# One Toxin Surface, Many Small Changes: A Minibinder Against a BrnT Family Toxin

How can a small protein hold a surface that is greasy in one place, charged in the next and lined with exposed backbone in between? The target, a BrnT family toxin from Cyanophyceae, poses that problem. Oily patches call for oily side chains, acids and bases call for partners of opposite charge, and open backbone groups call for hydrogen bonds.

All structures and outcomes here are computed, not measured: the binding effects are plausible, but they remain predictions.

Target sequence: MFPLQKEAEMVFFDPLAIHDLDPGCITEERFIAVGMGNMGSLLVVIYTLRGEVIRLISARRATKQERKTYEKGI

Starting binder, 92 residues: EESKEEKIEKIKSLMAKLASGNVTASERMSYQKEIRKLLKEVGLAKEFREAYREFAKKGYSDEEKAKEVIKKQKNPDIERIMETYWAAMLNQ

In silico complex, binder last:
């Protein structure tokens, strides 16, 4: 159980969320989502897909650089 | 090329789909990518992001606060996009 799991799930409802492939994992296909949680914080969420089901691996608050990248993309 | 109004209607449609319970992971990611693209094309992405930030902080847990965030939007395009999204969330 991750402390931010409920907040992290709401990132997938952020209409402006960014998704990308996680380049750091070579043993399985993992993804990174950057988006707003339900507390208004920008989160970075690592996840995998099991078929069409999203499976959360980890979540944390975005760094200054990650926030800058998110803001630049809008 | 689509007009601004046509793009806004498409954004609203995608917002409603995103908010519903009937989305696969692939569809969710596709809808988010398209919404982001369209909002940028009509020049609303930054203003929407600010409105959504306030909604995320207050409106998910409190219907009266959700109404307040939406109603205080001065840009009618942002207001109606947010209304569509919130209405779809309430119906799931």
């Amino acid at each position: 159980m991750f402390p931010l799991q409920k907040e992290a799930e709401m990132v997938f409802f952020d209409p402006l969320a960014i998704h990308d492939l996680d380049p750091g994992c070579i043993t399985e296909e993992r993804f990174i989502a950057v988006g707003m949680g339900n507390m208004g914080s920008l989160l970075v969420v690592i996840y995998t897909l099991r078929g069409e089901v999203i499976r959360l691996i980890s979540a944390r608050r975005a760094t200054k650089q990650e926030r800058k990248t998110y803001e630049k993309g809008i | 090329e689509e007009s601004k109004e046509e793009k806004i209607e498409k954004i609203k449609s995608l917002m409603a789909k995103l908010a519903s319970g009937n989305v696969t992971a692939s569809e969710r990611m596709s809808y988010q990518k398209e919404i982001r693209k369209l909002l940028k094309e009509v020049g609303l992405a930054k203003e929407f992001r600010e409105a959504y930030r306030e909604f995320a902080k207050k409106g998910y847990s409190d219907e009266e606060k959700a109404k307040e965030v939406i109603k205080k939007q001065k840009n009618p395009d942002i207001e109606r996009i947010m209304e569509t999204y919130w209405a779809a969330m309430l119906n799931q």

On the target, F12, F13, P15, L16 and I74 form much of the greasy surface, E52 and E71 bring negative charge, and R67 brings positive charge. The binder meets them mainly with helices 2 and 3, helped by helices 1 and 5. Each design below is compared with the best design so far, which at first is the starting binder.

## A45V

Can a slightly larger greasy side chain do more at the start of helix 3? The binder's A45 rests against the target's I74, and A45V adds bulk there.

The model sees practically no difference, so A45 stays. V45 makes only slight contact with L16 and loses I74. Nearby, binder R49 swaps its salt bridge with E71 for a hydrogen bond to that residue's backbone. The extra bulk probably gains little because it finds no firm greasy partner.

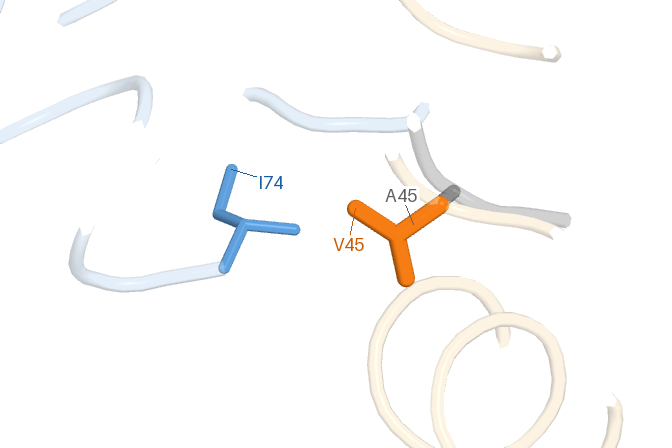
The mutation A45V, with the old side chain in gray, the new one in orange and the target's I74 in blue. Here and below, any dashes link polar atoms that lie close in one sampled model; the text counts only contacts that most of the models share.

## M29R + Q32G

What if two neighbours on helix 2 change together? M29 lies against target H19. Q32 touches P15 and hydrogen-bonds to H19 and to the backbone of F12 and D14. M29R brings a positive charge; Q32G removes a side chain.

This design is predicted to destabilize the complex strongly, and neither mutation is kept. R29 hydrogen-bonds to the backbone of H19 and also touches D20, but G32 has only slight contact with P15. The lost hydrogen bonds of Q32 are a likely cause, though the pair doesn't separate the two effects.

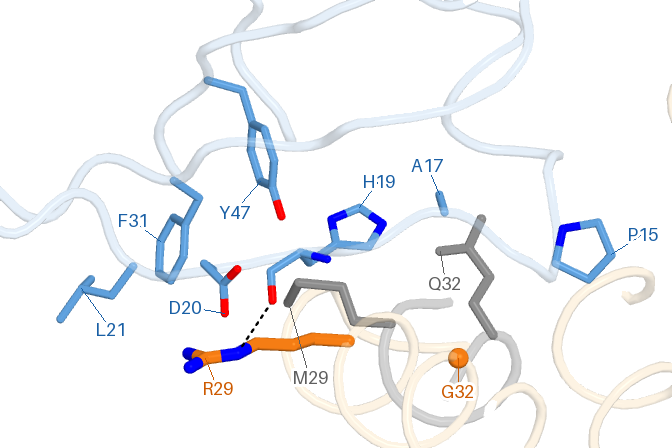
The mutations M29R and Q32G, shown with target residues including P15, H19 and D20.

## A56N

Would a polar side chain help where helix 3 passes a stretch of open target backbone? A56 only grazes the segment from M36 to G40. A56N offers an amide that can hydrogen-bond.

By the model, the design is neither more nor less likely to bind, and A56 remains. N56 does find partners: it hydrogen-bonds to the backbone of G37, M39 and G40 and rests on M36 and N38. Perhaps these bonds only repay the cost of taking polar groups out of water.

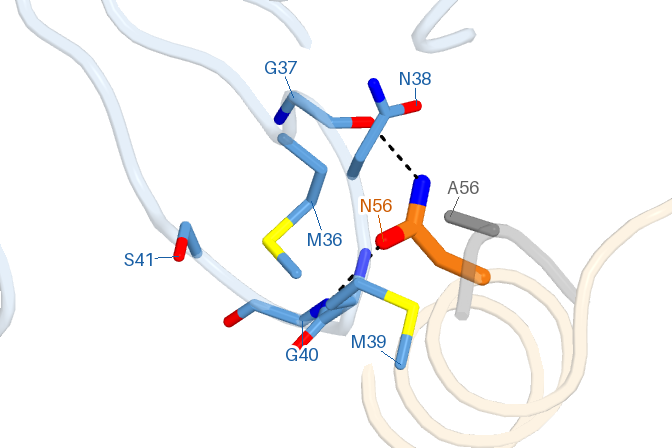
The mutation A56N, shown beside target residues M36 to S41.

## R36M

Does R36 on helix 2 matter for its length or for its charge? It lies along L16 and I18 and hydrogen-bonds to the backbone of G73. R36M keeps a long chain but drops the charge.

The complex is predicted to be far less stable, so R36 is retained. M36 still touches L16, but its hydrogen bond is gone, as is its contact with I18. Elsewhere, R49 loses its salt bridge with E71. The likely reason is that methionine cannot replace arginine's polar contact with the backbone.

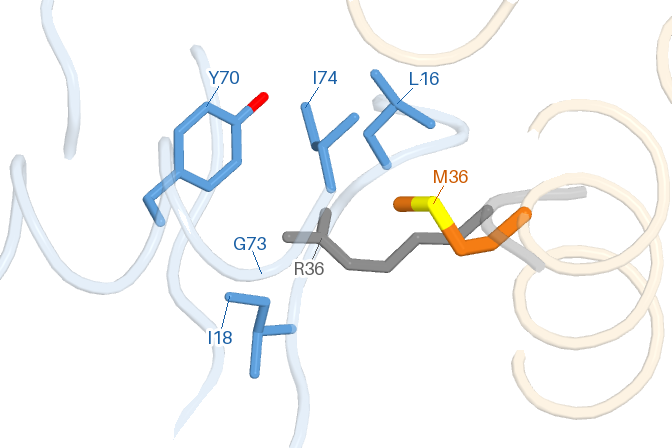
The mutation R36M, shown with target residues L16, I18, Y70, G73 and I74.

## Y85R

Is the aromatic ring of Y85 needed, or only its hydrogen bond? On helix 5, this binder residue lies against P15 and hydrogen-bonds to the backbone of F13. Y85R exchanges the ring for a long, charged chain.

The mutation makes the design less likely to bind, by the model, and Y85 is kept. R85 still hydrogen-bonds to the backbone of F13, but contact with P15 disappears. Since the hydrogen bond survives, the loss probably reflects the missing ring against proline.

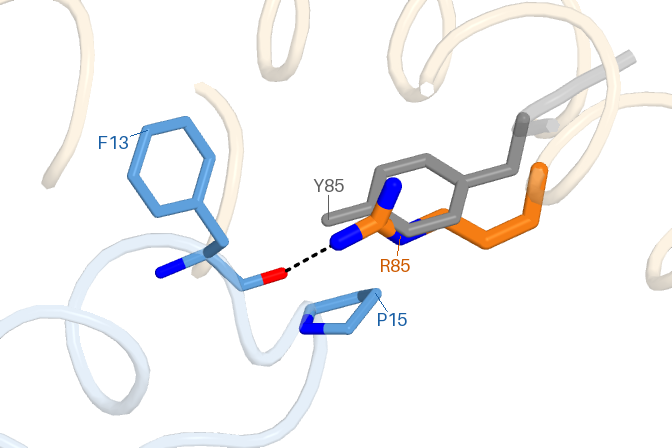
The mutation Y85R, shown with target residues F13 and P15.

## R28E + K57R

What follows when one charge is reversed and another is merely reshaped? R28 on helix 2 touches F12 and hydrogen-bonds to its backbone, while K57 on helix 3 rests on G40. R28E turns positive into negative; K57R keeps the positive charge.

A large destabilization is predicted, and both original residues stay. E28 still touches F12 but no longer hydrogen-bonds to it, whereas R57 keeps the contact with G40. The salt bridge between R49 and E71 is also lost. R28E looks the likelier culprit, but neither mutation is tested alone.

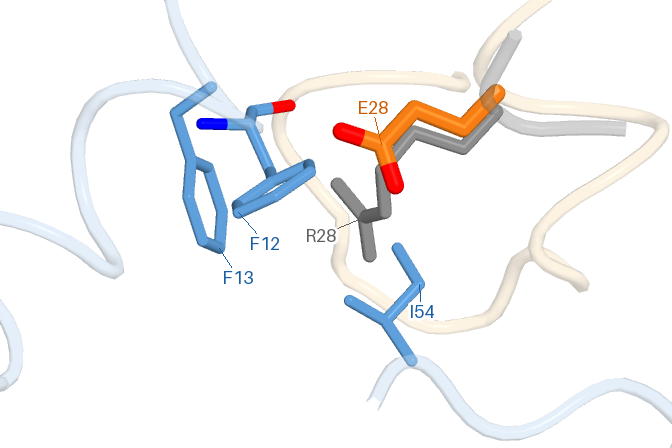
The mutation R28E, shown with target residues F12, F13 and I54.

## R49M

Can a greasy chain take the place of a salt bridge? Binder R49, on helix 3, pairs with the target's E71 and also lies against L16 and I74. R49M gives up the charge but keeps a long, flexible side chain.

This design is predicted to stabilize the complex and becomes the best design so far, so M49 is carried forward. M49 touches L16, Y70 and E71. A plausible reason is that methionine suits the greasy and aromatic neighbours well enough to outweigh the lost salt bridge.

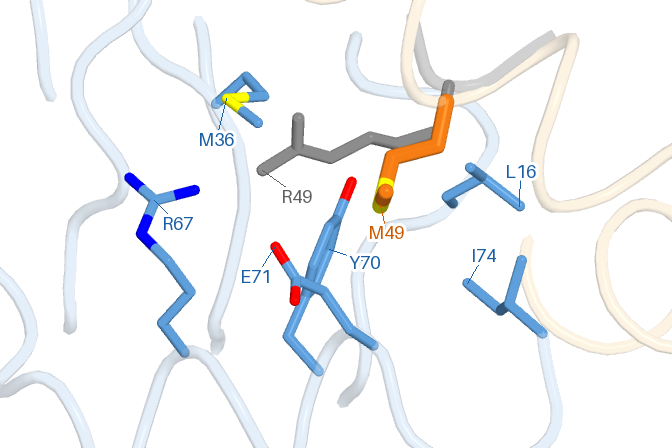
The mutation R49M, shown with target residues L16, M36, R67, Y70, E71 and I74.

## L18H

How much does the greasy character of helix 1 count? L18 sits against P15, and L18H puts a more polar ring in its place.

By the model, the design is much less likely to bind; L18 stays. H18 touches both F13 and P15, and binder Y52 gains a hydrogen bond to the backbone of F13. Meanwhile A25 loses its backbone-to-backbone hydrogen bond with E52. More contacts at position 18 do not rescue the design, perhaps because histidine is too polar for this greasy spot.

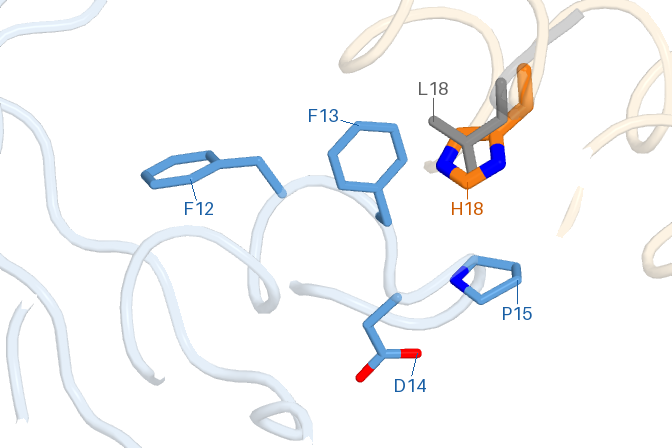
The mutation L18H, shown with target residues F12, F13, D14 and P15.

## A25Y + F48M

Can a large aromatic residue on helix 2 pay for a lost one on helix 3? A25 hydrogen-bonds through its backbone to E52 and lies near I54. F48 covers P15 and L16. A25Y adds a ring, while F48M removes one.

The pair is predicted to destabilize the complex, so A25 and F48 both remain. Y25 reaches Y47, L49, E52 and I54, with a hydrogen bond to Y47, but M48 only brushes L16 and leaves P15. The lost aromatic cover over P15 may explain the result, though the two effects can't be told apart.

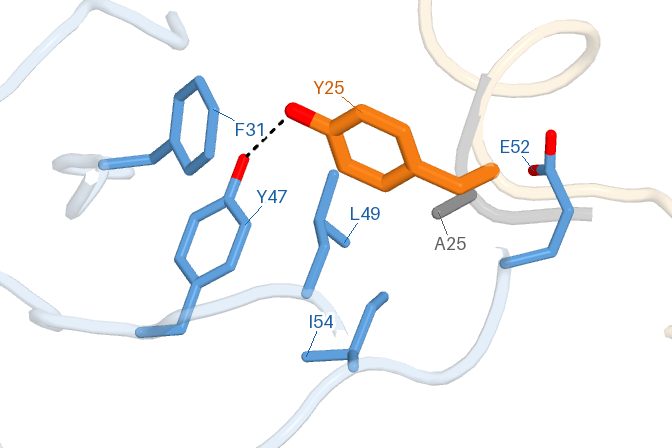
The mutation A25Y, shown with target residues F31, Y47, L49, E52 and I54.

## L18I + R36Q

Are gentler substitutions tolerated at positions 18 and 36? L18 still rests on P15. In the best design so far, R36 hydrogen-bonds to the backbone of L16 and Y70 and touches L16, I18 and I74. L18I keeps the grease; R36Q keeps polarity without the charge.

Predicted binding is essentially unchanged, and L18 and R36 stay in place. I18 moves its contact to F13, while Q36 hydrogen-bonds to the backbone of P15, L16 and A17. The likely reason is that each replacement preserves the general character of the original.

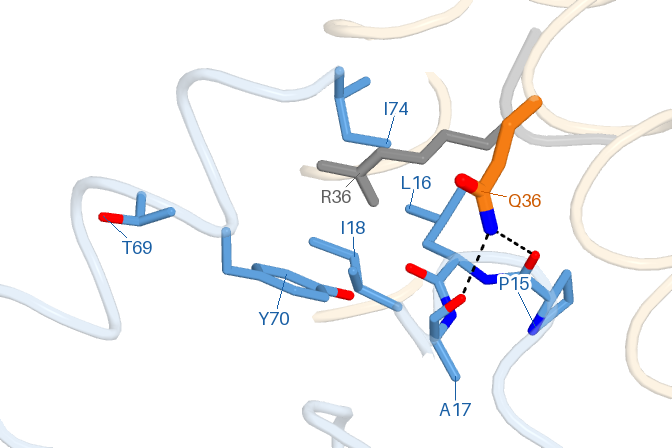
The mutation R36Q, shown with target residues including P15, L16, A17 and Y70.

## T24D + R36L

What happens when an acid arrives near E52 while R36 loses its polar end? T24, in a binder loop, touches E52, and R36 makes the backbone hydrogen bonds just described. T24D adds negative charge; R36L leaves a purely greasy chain.

The complex is predicted to be far less stable, and neither mutation is adopted. D24 sits close to E52, like charge beside like charge, and the backbone hydrogen bonds from A25 and S26 to E52 vanish. L36 touches only I74. Repulsion and lost polar contacts are both plausible causes, unresolved here.

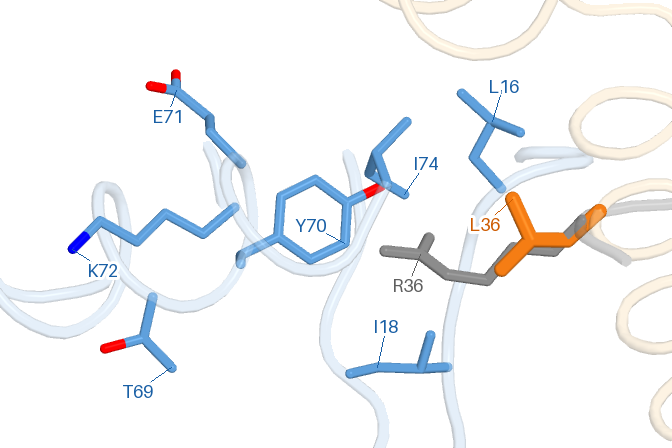
The mutation R36L in the design that also carries T24D, shown with target residues including L16, I18, Y70 and I74.

## R36L

What does leucine do at position 36 by itself? The same R36 contacts are at stake, with T24 left alone.

The design is less likely to bind, by the model, though the loss is smaller than with T24D alongside. R36 remains. L36 touches I18 and I74, and binder K46 gains hydrogen bonds to the backbone of E71 and I74. These gains evidently don't compensate. Leucine probably fails because it has no polar group to replace arginine's backbone contacts.

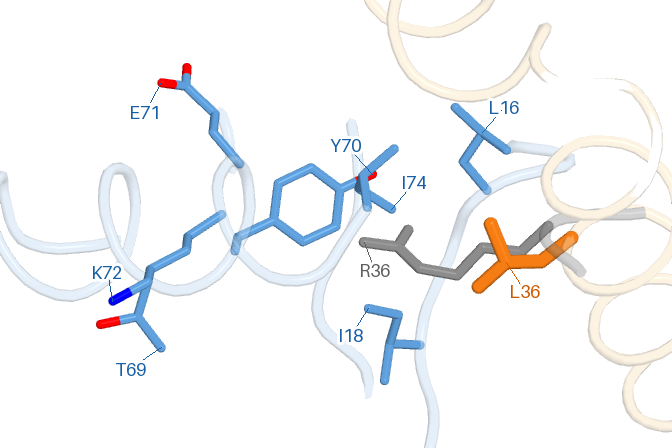
The mutation R36L on its own, shown with target residues including L16, I18, Y70 and I74.

## Q32A

Is the side chain of Q32 essential in its own right? It still touches P15 and hydrogen-bonds to H19 and the backbone of F12 and D14. Q32A trims it to a small greasy stub.

A severe loss of stability is predicted, so Q32 is kept. A32 has only slight contact with P15 and A17, and none of the hydrogen bonds survives. M29 gains contact with F31, while A25 loses a backbone hydrogen bond to E52. The lost polar amide is the likeliest reason, and this time no second mutation clouds the picture.

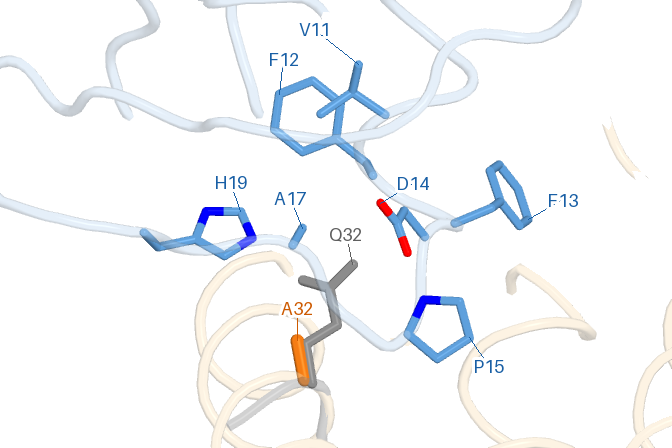
The mutation Q32A, shown with target residues including F12, D14, P15 and H19.

## R36Y

Could an aromatic residue with a polar tip serve at position 36? R36Y replaces a long, charged chain that reaches the backbone of L16 and Y70 with a bulky ring.

By the model, the design is much less likely to bind, and R36 stays. The prediction doesn't settle on a trustworthy arrangement of the two proteins, so no new contacts can be read. The ring's rigid bulk may be a poor substitute for arginine's flexible chain, but that is only a guess.

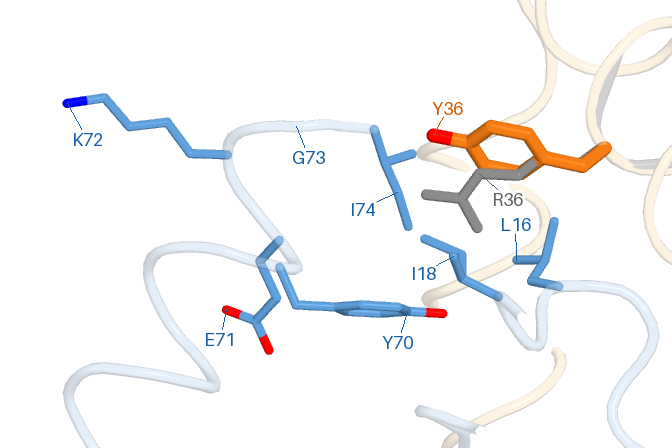
The mutation R36Y, shown with target residues including L16, I18, Y70 and I74.

## K40E + M49V

Can the contact around the target's tail survive a reversed charge and a shorter greasy chain? K40 on helix 2 touches G73, and M49 touches L16, Y70 and E71. K40E makes position 40 negative; M49V trims position 49.

The pair is predicted to destabilize the complex, so K40 and M49 are retained. E40 makes only slight contact with G73 and I74, while V49 touches L16 and I74 but not Y70 or E71. Valine's shorter reach may contribute, but the share due to K40E is unknown.

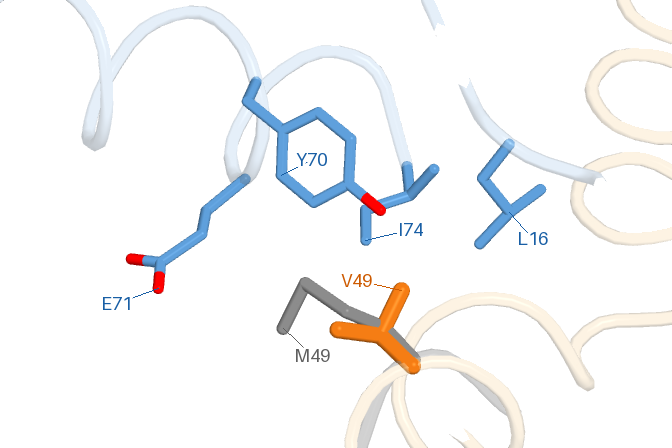
The mutation M49V, shown with target residues L16, Y70, E71 and I74.

## Q32L + R36I

What if two polar positions on helix 2 turn greasy together? Q32 and R36 both hydrogen-bond to the target's backbone, Q32 near F12 and D14, R36 at L16 and Y70. Q32L and R36I remove both polar ends.

This design is predicted to be far less stable, and both original residues remain. Again the model gives no reliable placement, so the new contacts are unknown. Losing polar groups at both positions is a reasonable explanation, without showing which loss matters more.

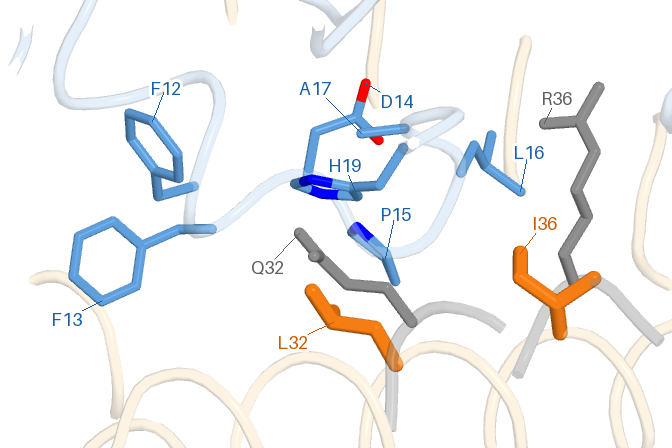
The mutations Q32L and R36I, shown with target residues including F12, D14, P15 and L16.

## S13D + A45G

Can changes with little direct contact still matter? S13 on helix 1 has no lasting contact with the target, while A45 on helix 3 touches I74. S13D adds a negative charge, and A45G removes a small side chain.

The design is more likely to bind, by the model. It becomes the best design so far, and D13 and G45 are both carried forward. Yet D13 has no steady target contact either, G45 only grazes I74, and K40 loses G73. The contacts don't explain the gain, nor can it be assigned to either mutation.

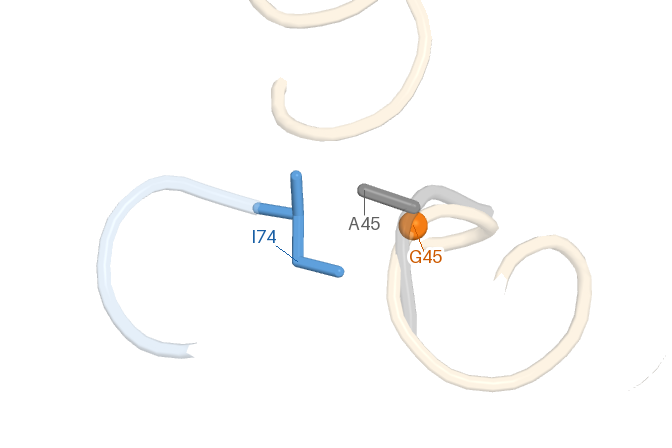
The mutation A45G, shown with the target's I74.

## R53E

Can a charge be reversed where the target offers both signs? R53 on helix 3 touches M36 and forms a salt bridge with E71, but also lies close to the like-charged R67. R53E reverses its charge.

The predicted stability barely moves, and R53 stays. E53 keeps M36 and forms a salt bridge with R67 instead, while K40 regains G73. One favourable charge pair probably replaces another, leaving little net change.

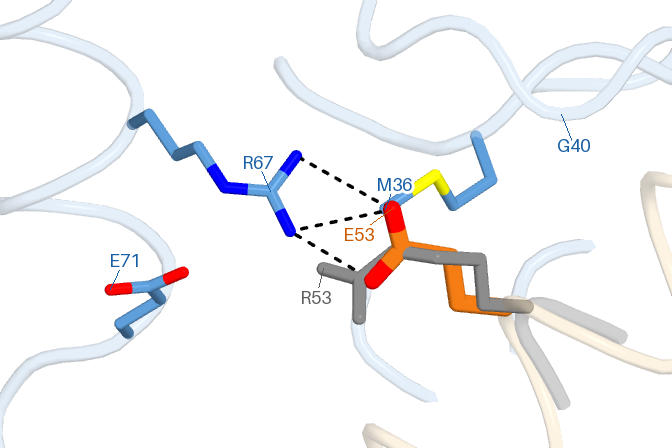
The mutation R53E, shown with target residues M36, G40, R67 and E71.

## R53E + S61D

Does a second acid change the picture? R53 makes the contacts just described, while S61, in a loop, has no steady target partner. S61D joins R53E, adding another negative charge.

The model again finds no meaningful change, so neither mutation is kept. E53 again pairs with R67 and touches M36, and D61 only skims N38. A side chain with so little contact probably has little direct influence.

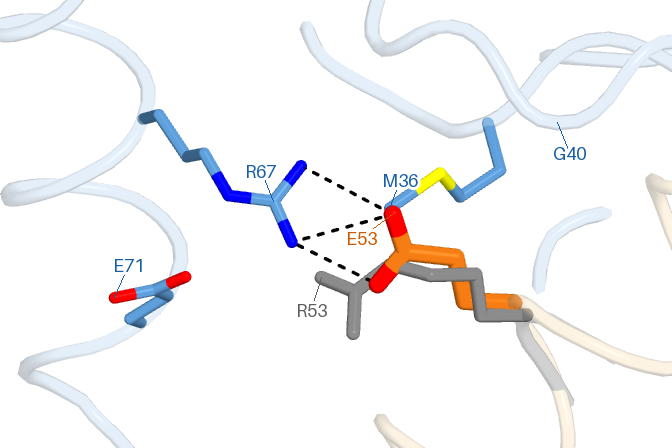
The mutation R53E in the design that also carries S61D, shown with target residues M36, G40, R67 and E71.

## The best design overall

The best design overall combines R49M, S13D and A45G, and is predicted to bind far better than the starting binder.

Final sequence: EESKEEKIEKIKDLMAKLASGNVTASERMSYQKEIRKLLKEVGLGKEFMEAYREFAKKGYSDEEKAKEVIKKQKNPDIERIMETYWAAMLNQ

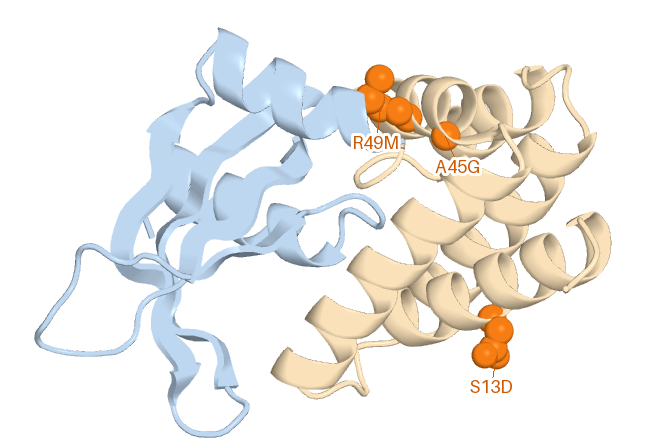
The whole final complex, with the target in pale blue, the binder in pale orange and the side chains that differ from the start as orange spheres.

## What this target wants from a binder

The predictions favor a binder whose helix 2 keeps its polar side chains. Position 32 wants glutamine, whose amide serves H19 and the backbone of F12 and D14; alanine alone is costly. Position 36 wants a long polar chain: arginine works, glutamine appears tolerable, and methionine, leucine and tyrosine all lose ground. Arginine at 28 also looks valuable, although its reversal is tested only in a pair.

Around F13 and P15, the predictions favor greasy and aromatic side chains: leucine at 18, with isoleucine apparently acceptable, and tyrosine at 85. Phenylalanine at 48 probably belongs here too, though its replacement comes with another mutation. Histidine at 18 and arginine at 85 are best avoided.

At position 49, methionine is favored over arginine beside L16 and Y70; valine looks weaker, but only alongside K40E. Near E52, extra negative charge at position 24 is a risk, while the backbone hydrogen bonds of A25 and S26 seem worth protecting.

Positions 53 and 56 are more forgiving. At 53, either charge can find a partner, and at 56, new hydrogen bonds bring no predicted gain. Finally, S13D and A45G help as a pair for reasons the contacts don't reveal, a reminder that counting contacts alone doesn't predict the outcome.